Q: The target is a viral sliding clamp: MQLSKETVEILSNFAKINPSVVLKPGTFINTKSVNNVLYASATIKDQIDSELRIYSLGELIGVANMIGLPAQVTEDGEYITIKNAAGGKSMAKIKMAEAGTIIHPKKAISIPTASVVFELTEEQLKQIMKSASTMSLVDLHFVNDGRKILARLTGGDANSNTFEIPVADDYEGNDANFDFIVALGNMKMTDAKYKVMIAKEGAICFEGANASYIISLDAKSKYTA

The starting binder is a nanobody: QVQLAETGGGLVQPGGARTLSCAASESDFEFFVMGWYRQAPGKPRELVAEIGLQGISNYGDSLKGRFTISRDNAANTVNLQMNNLAPEDTALYYCNARDFFVVAPEHYWGQGTQVTVSS

A model of the two together, with the target as the first chain:
Amino acid sequence: MQLSKETVEILSNFAKINPSVVLKPGTFINTKSVNNVLYASATIKDQIDSELRIYSLGELIGVANMIGLPAQVTEDGEYITIKNAAGGKSMAKIKMAEAGTIIHPKKAISIPTASVVFELTEEQLKQIMKSASTMSLVDLHFVNDGRKILARLTGGDANSNTFEIPVADDYEGNDANFDFIVALGNMKMTDAKYKVMIAKEGAICFEGANASYIISLDAKSKYTA
Amino acid sequence: QVQLAETGGGLVQPGGARTLSCAASESDFEFFVMGWYRQAPGKPRELVAEIGLQGISNYGDSLKGRFTISRDNAANTVNLQMNNLAPEDTALYYCNARDFFVVAPEHYWGQGTQVTVSS
């Protein structure tokens, strides 16, 4: 495959979710956290020609940046070879992980039926993440307040400090009462605009232009139609 | 193919309690919405309780908060705690599973376990 800067940026984000990855033939890539509560996927512009089992995604990214992008990435079943696509003489070889040694998604997943749908702006996401860091808050609640959705940050107990902002004034599913809870430690997405799709069965999707993220909701989440 | 095995049925006195358990043969158990249904003789099968991927639960309207569903994703089990049982709770109780991430999923059913409430 020819590995572009844009694909390396997506893979750098995936490395925050799982240090290993399995790349399969095509243009679709995915990963999941080892504890299986966070799934991420993307359609990349680069064509993957054959399966690449990468034990240390951080090492591959570091080598690709060192060699220079775009990089030519090939494999012989035992090693992954990285060269500059412009025909430079530098070459790196990384041993391919053995089959079955990497935790990775067995299938692509998506939200089949959303109970609540709204848009989260990049500015709102930045404010949520910055406020959580500043105030040491760990849970993100999406709650309805009449006809709007509030993003409410809380700590781990009933007496915690809180922060909240409105994130939607008009949304799909506004005939229901809900409190959907996401652990902020699982919010590994990049700063961007996201279409947010929440399933009452216990999943939330952040669908962005470059990648999509599906996170399991906390068991204390509530939904009443 | 998911296989489900229910246990914990039997005879119980009115006002008594019972826990039903369901063991699932599935490596991706955390992707399944699990549930308990019941069917009394001559009546349609009805939802008792449903539990989402990480524990969000939903109950049938007629149960008045007497039942509690729980799941253990590490053990591939789902439990139904039934309290203050009455003769109208007499039924065959079925474990149910469906893959949440599949559009129009197949429902997998156990063989059922009989709960009989009588003096």

How does it sit?

A: With both chains numbered sequentially, CDR1 meets target Asn36, Lys107 and Ile109, while CDR2 reaches Glu201, Ser216, Ala219 and Ser221. CDR3 forms salt bridges to target Lys107 and Glu201 and covers a hydrophobic patch around Ile109, Pro112, Ala199 and Ile214. Every structure and binding outcome here comes from computation, not experiment.

Q: Binder Asp99 in CDR3 makes the salt bridge to target Lys107. What does D99E do?

A: It is predicted to diminish binding, and the design has no reliable pose. Glutamate keeps the charge, so its extra length may misplace the carboxylate.

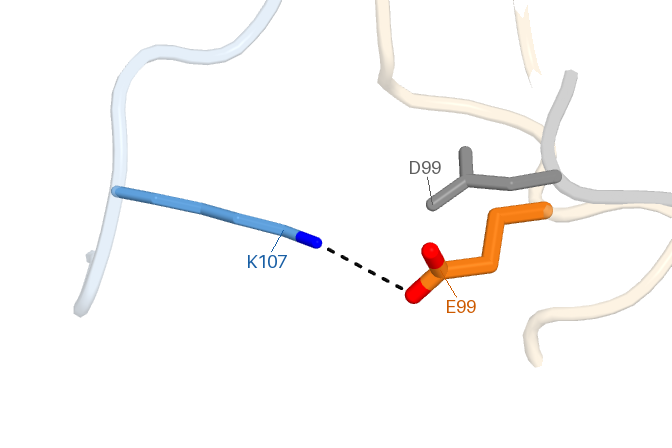
D99E beside target Lys107, with the old side chain gray, the new one orange and the target blue. In every panel, a dashed line is a polar contact in that particular model; the text counts only contacts that most of the models share.

Q: What about S27F, F31G and G52D? Binder Ser27 grazes target Lys106, Phe31 rests on Lys107 and Ile109, and Gly52 brushes Glu201.

A: The modelled interface deteriorates sharply, leaving the pose uncertain. Losing the Phe31 ring or placing an acid near target Glu201 could each contribute.

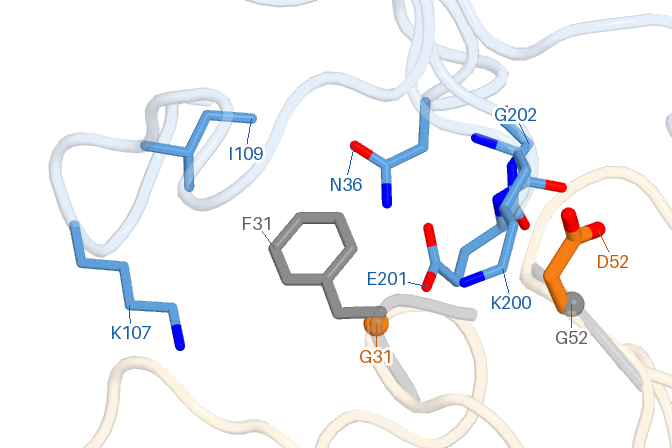
F31G and G52D, overlaid on the starting pose, near target Lys107, Ile109 and Glu201.

Q: Binder Asp28 skims target Lys106, Arg98 pairs with Glu201, and Phe101 lies against Ile109 and Ile214. How do D28N, R98K and F101Y fare?

A: This design is less likely to bind, by the model, and its placement is unclear. Lysine may not reproduce arginine's pairing geometry, and tyrosine brings a hydroxyl to a greasy patch.

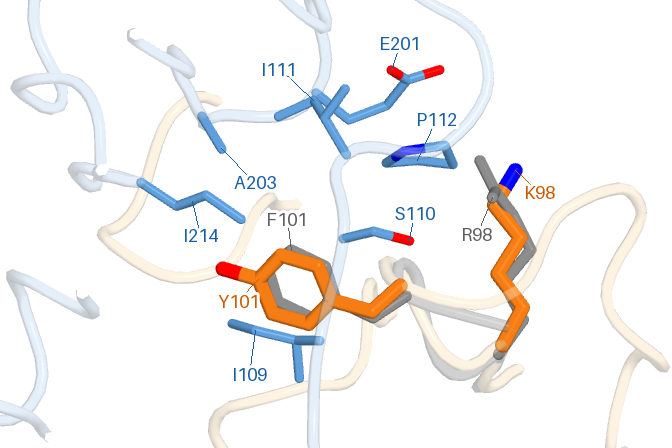
F101Y and R98K with target Ile109, Glu201 and Ile214.

Q: And S27R, I56K and F101P? Besides the Ser27 and Phe101 contacts, these involve binder Ile56, which leans on target Ala219 and Ser221.

A: The set is predicted to be harmful, and no dependable pose emerges. Proline removes the aromatic surface, while arginine may be repelled by target Lys106.

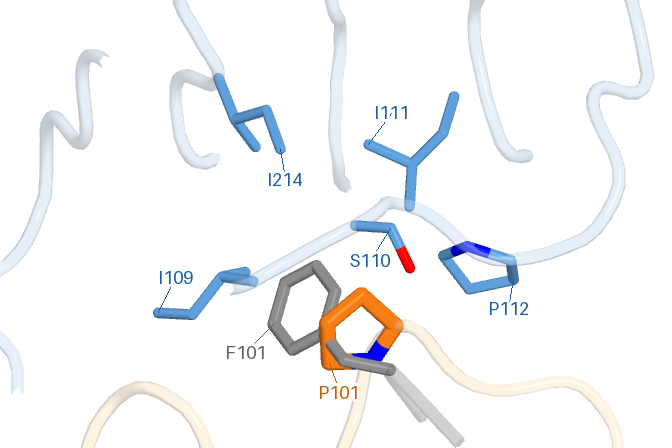
F101P near target Ile109, Pro112 and Ile214.

Q: D28S, G55L and F101N change binder Asp28 by target Lys106, Gly55 just touching Ala219, and Phe101 on the isoleucines. What happens?

A: They are predicted to diminish binding greatly, with no settled pose. Small, polar asparagine probably covers the isoleucines poorly, though leucine could also strain CDR2.

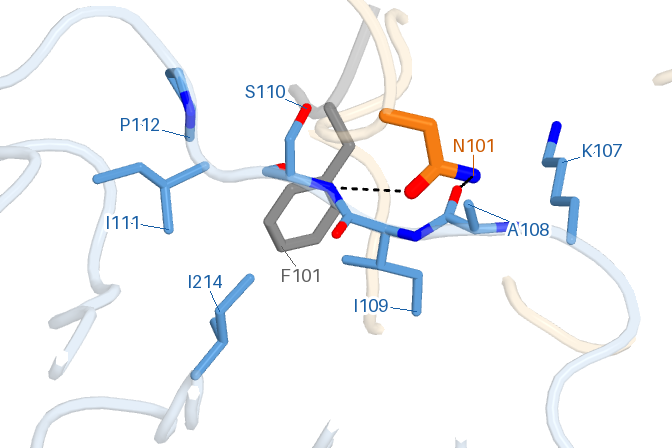
F101N with target Ile109, Ile111 and Ile214.

Q: Binder Leu53 in CDR2 shares a backbone-to-backbone hydrogen bond with target Glu201. How does L53H do?

A: The modelled interface deteriorates, and the binder's position becomes doubtful. Histidine has the same backbone groups, so that bond alone doesn't explain it. Leucine's shape may help seat the loop.

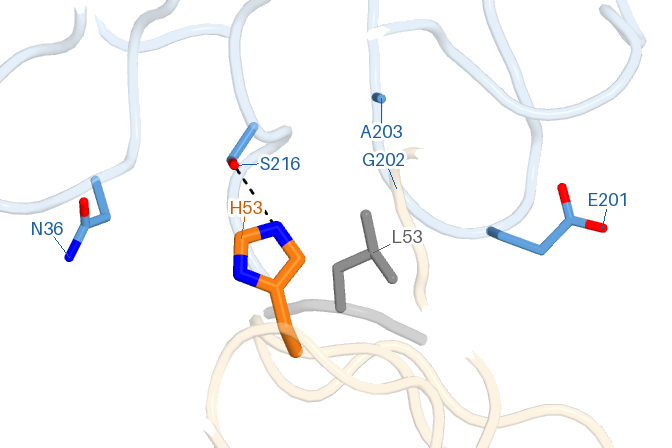
L53H near target Glu201, Gly202 and Ser216.

Q: What of L53F, G55H and D99G, at the binder's backbone bond to target Glu201, its light touch on Ala219 and its bridge to Lys107?

A: Together they are predicted to be harmful, and the pose is unresolved. Glycine cannot form the salt bridge, and the new rings may crowd CDR2.

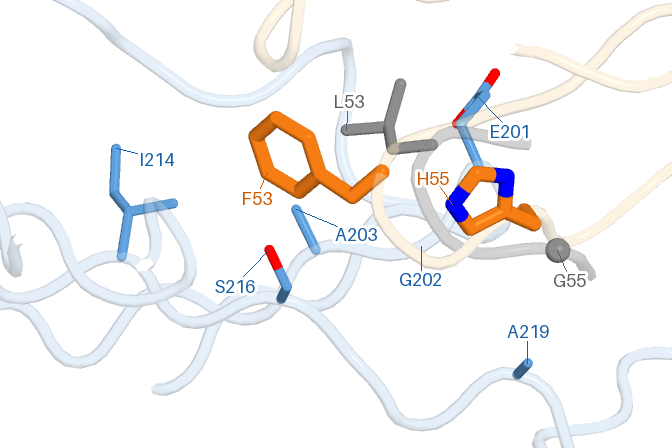
L53F and G55H with target Glu201, Ser216 and Ala219.

Q: Binder Glu30 hydrogen-bonds to and rests against target Asn36. Suppose E30D joins I56N, by Ala219 and Ser221, and F101Y, on the isoleucines?

A: That design is far less likely to bind, by the model, and lacks a trustworthy pose. Added polarity at 56 and 101 may spoil packing, but no single substitution can be blamed.

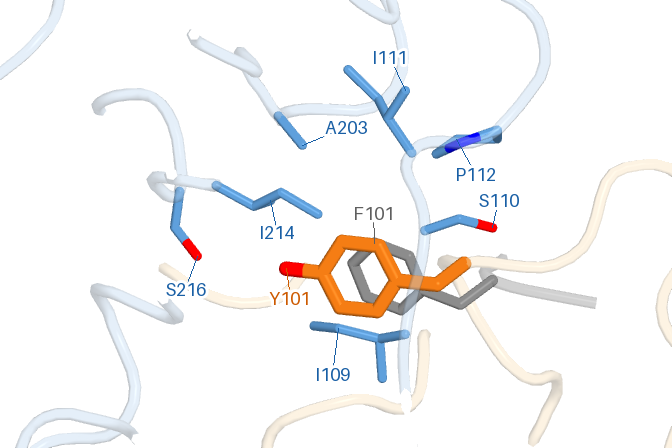
F101Y among target Ile109, Ala203 and Ile214.

Q: How about D28E, E30Q and I56F, where the binder meets target Lys106, Asn36, and Ala219 with Ser221, respectively?

A: They are predicted to diminish binding, without a clear pose. Phenylalanine may be too bulky for isoleucine's place, or the lost charge at 30 may matter.

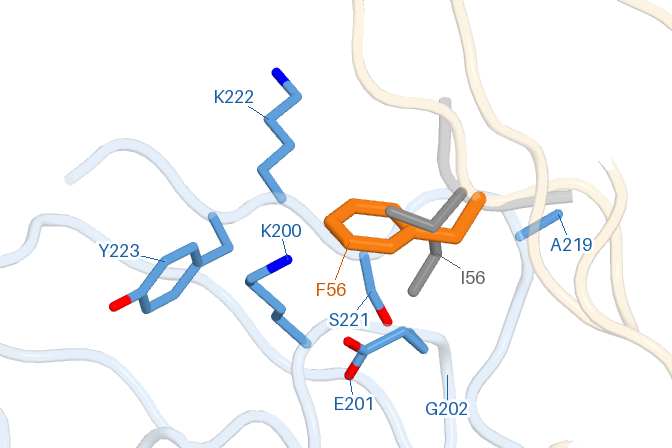
I56F near target Ala219, Ser221 and Tyr223.

Q: Binder Val103 in CDR3 sits against target Pro112. What does V103P do?

A: It is predicted to boost binding, and this design becomes the current lead. Pro103 still rests on target Pro112, so the contacts don't explain the gain. Proline may stiffen CDR3 in a suitable shape while keeping a nonpolar surface.

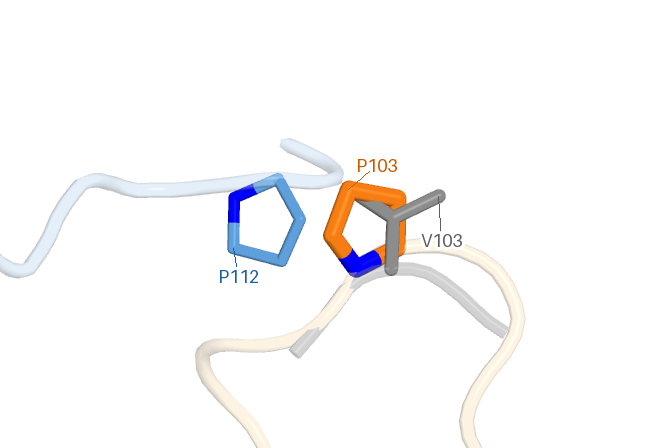
V103P beside target Pro112.

Q: In the current lead, binder Leu53 keeps its backbone bond to target Glu201. What about L53N?

A: The modelled interface deteriorates badly, and no convincing pose remains. Alongside the histidine result, this suggests that the position prefers a nonpolar side chain of leucine's shape.

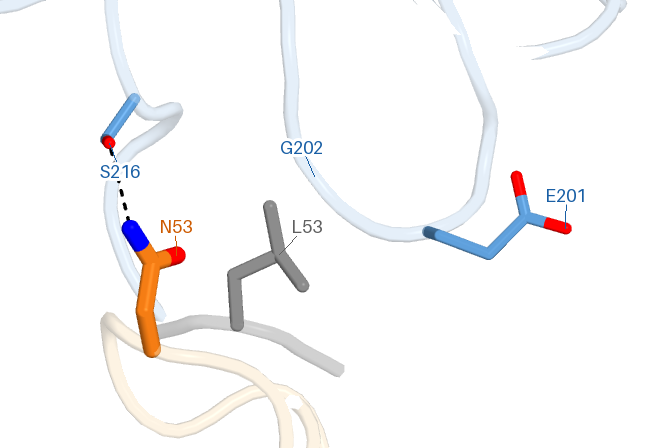
L53N with target Glu201, Gly202 and Ser216.

Q: Binder Phe100 contacts target Ile111, Pro112, Ala199 and Glu201, Phe101 covers Ile109 and Ile214, and Gly55 grazes Ala219. How do G55S, F100S and F101Q fare?

A: They are predicted to be very harmful, leaving the placement uncertain. Swapping both rings for polar groups probably strips away much of CDR3's hydrophobic contact.

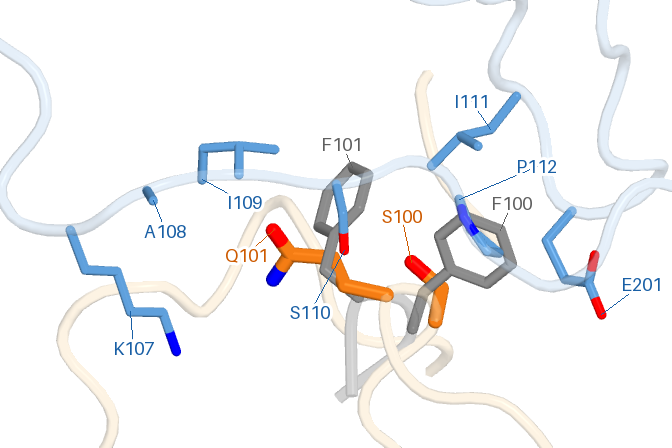
F101Q and F100S near target Ile109, Pro112 and Glu201.

Q: And G52Y, G55L and F100L? The binder glycines skim target Glu201 and Ala219, while Phe100 lies across Ile111, Pro112, Ala199 and Glu201.

A: By the model, this design is much less likely to bind, and it finds no reliable pose. Large side chains replacing the glycines may distort CDR2, and leucine's share cannot be separated out.

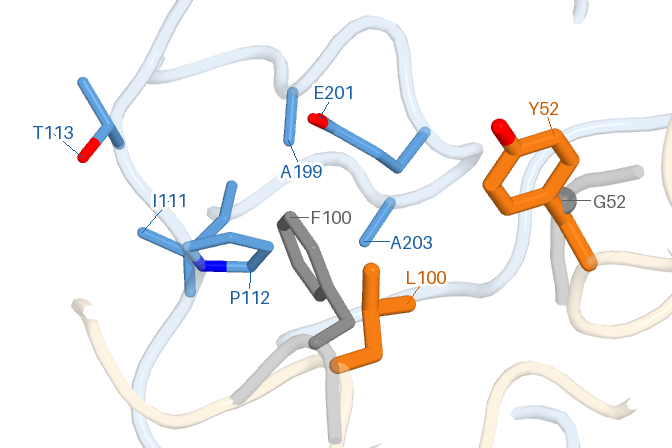
F100L and G52Y with target Pro112, Ala199 and Glu201.

Q: What does E30D do alone, given binder Glu30's hydrogen bond and packing with target Asn36?

A: It is predicted to be helpful and is carried into the current lead, alongside V103P. Asp30 only brushes target Asn36, while binder Ile56 gains contact with target Leu217. The shorter acid may let the nanobody settle differently. The earlier loss with E30D therefore probably came from the accompanying substitutions, though that design also lacked Pro103.

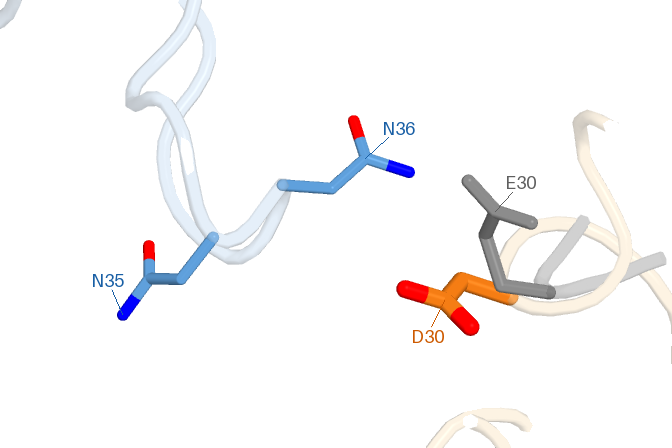
E30D beside target Asn35 and Asn36.

Q: Binder Phe100 now touches target Pro112, Ala199 and Glu201, while Ser57 and Pro105 make no lasting contact. What about S57T, F100L and P105A?

A: The modelled interface improves, and all three enter the current lead. Leu100 keeps target Ala199 and Glu201 but loses Pro112, and Thr57 and Ala105 stay off the target. The contacts don't explain the gain, which may involve loop shape and cannot be credited to one substitution. Leucine's acceptance here points to the glycine replacements as the likelier cause of the earlier loss with F100L.

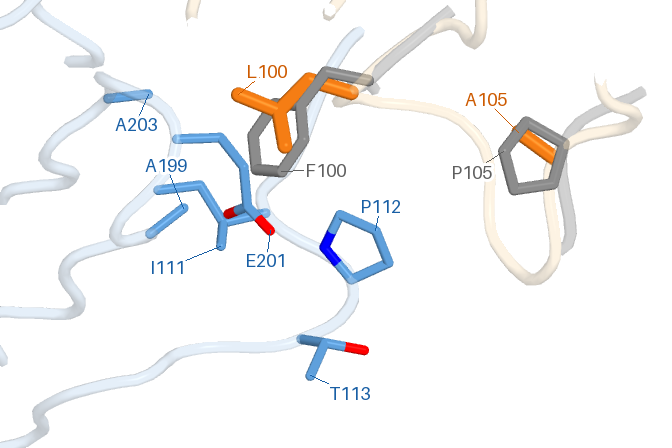
F100L and P105A with target Pro112, Ala199 and Glu201.

Q: Which design is best overall?

A: The one carrying E30D, S57T, F100L, V103P and P105A: QVQLAETGGGLVQPGGARTLSCAASESDFDFFVMGWYRQAPGKPRELVAEIGLQGITNYGDSLKGRFTISRDNAANTVNLQMNNLAPEDTALYYCNARDLFVPAAEHYWGQGTQVTVSS

It is predicted to bind far better than the start, though its modelled interface is only moderately certain. Binder Ser27 now hydrogen-bonds to target Lys106, and Phe101 also reaches target Ala203.

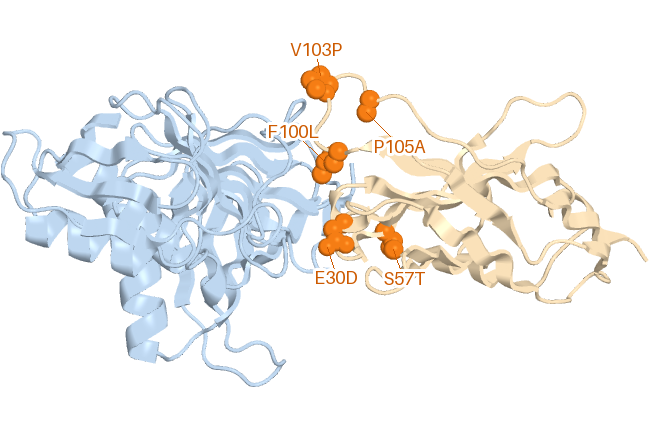
The final complex, with the target pale blue, the binder pale orange and the changed side chains as orange spheres.

Q: What does this target want from a binder?

A: The predictions favor hydrophobic packing flanked by well-placed charges. Binder Phe31 and Phe101 cover target Ile109, with Phe101 extending to Ile214, while Leu100 meets Ala199 and Pro103 meets Pro112. Binder Asp99 pairs with target Lys107, and Arg98 with Glu201. In CDR2, the predictions favor Leu53 at the backbone bond to target Glu201 and Ile56 against Leu217, Ala219 and Ser221. At binder position 30, aspartate is preferred to glutamate.

They disfavor lengthening Asp99 or putting a polar residue at 53. Replacing Phe31, Gly52, Gly55, Ile56, Arg98 or Phe101 also looks risky, although that evidence comes only from combined substitutions.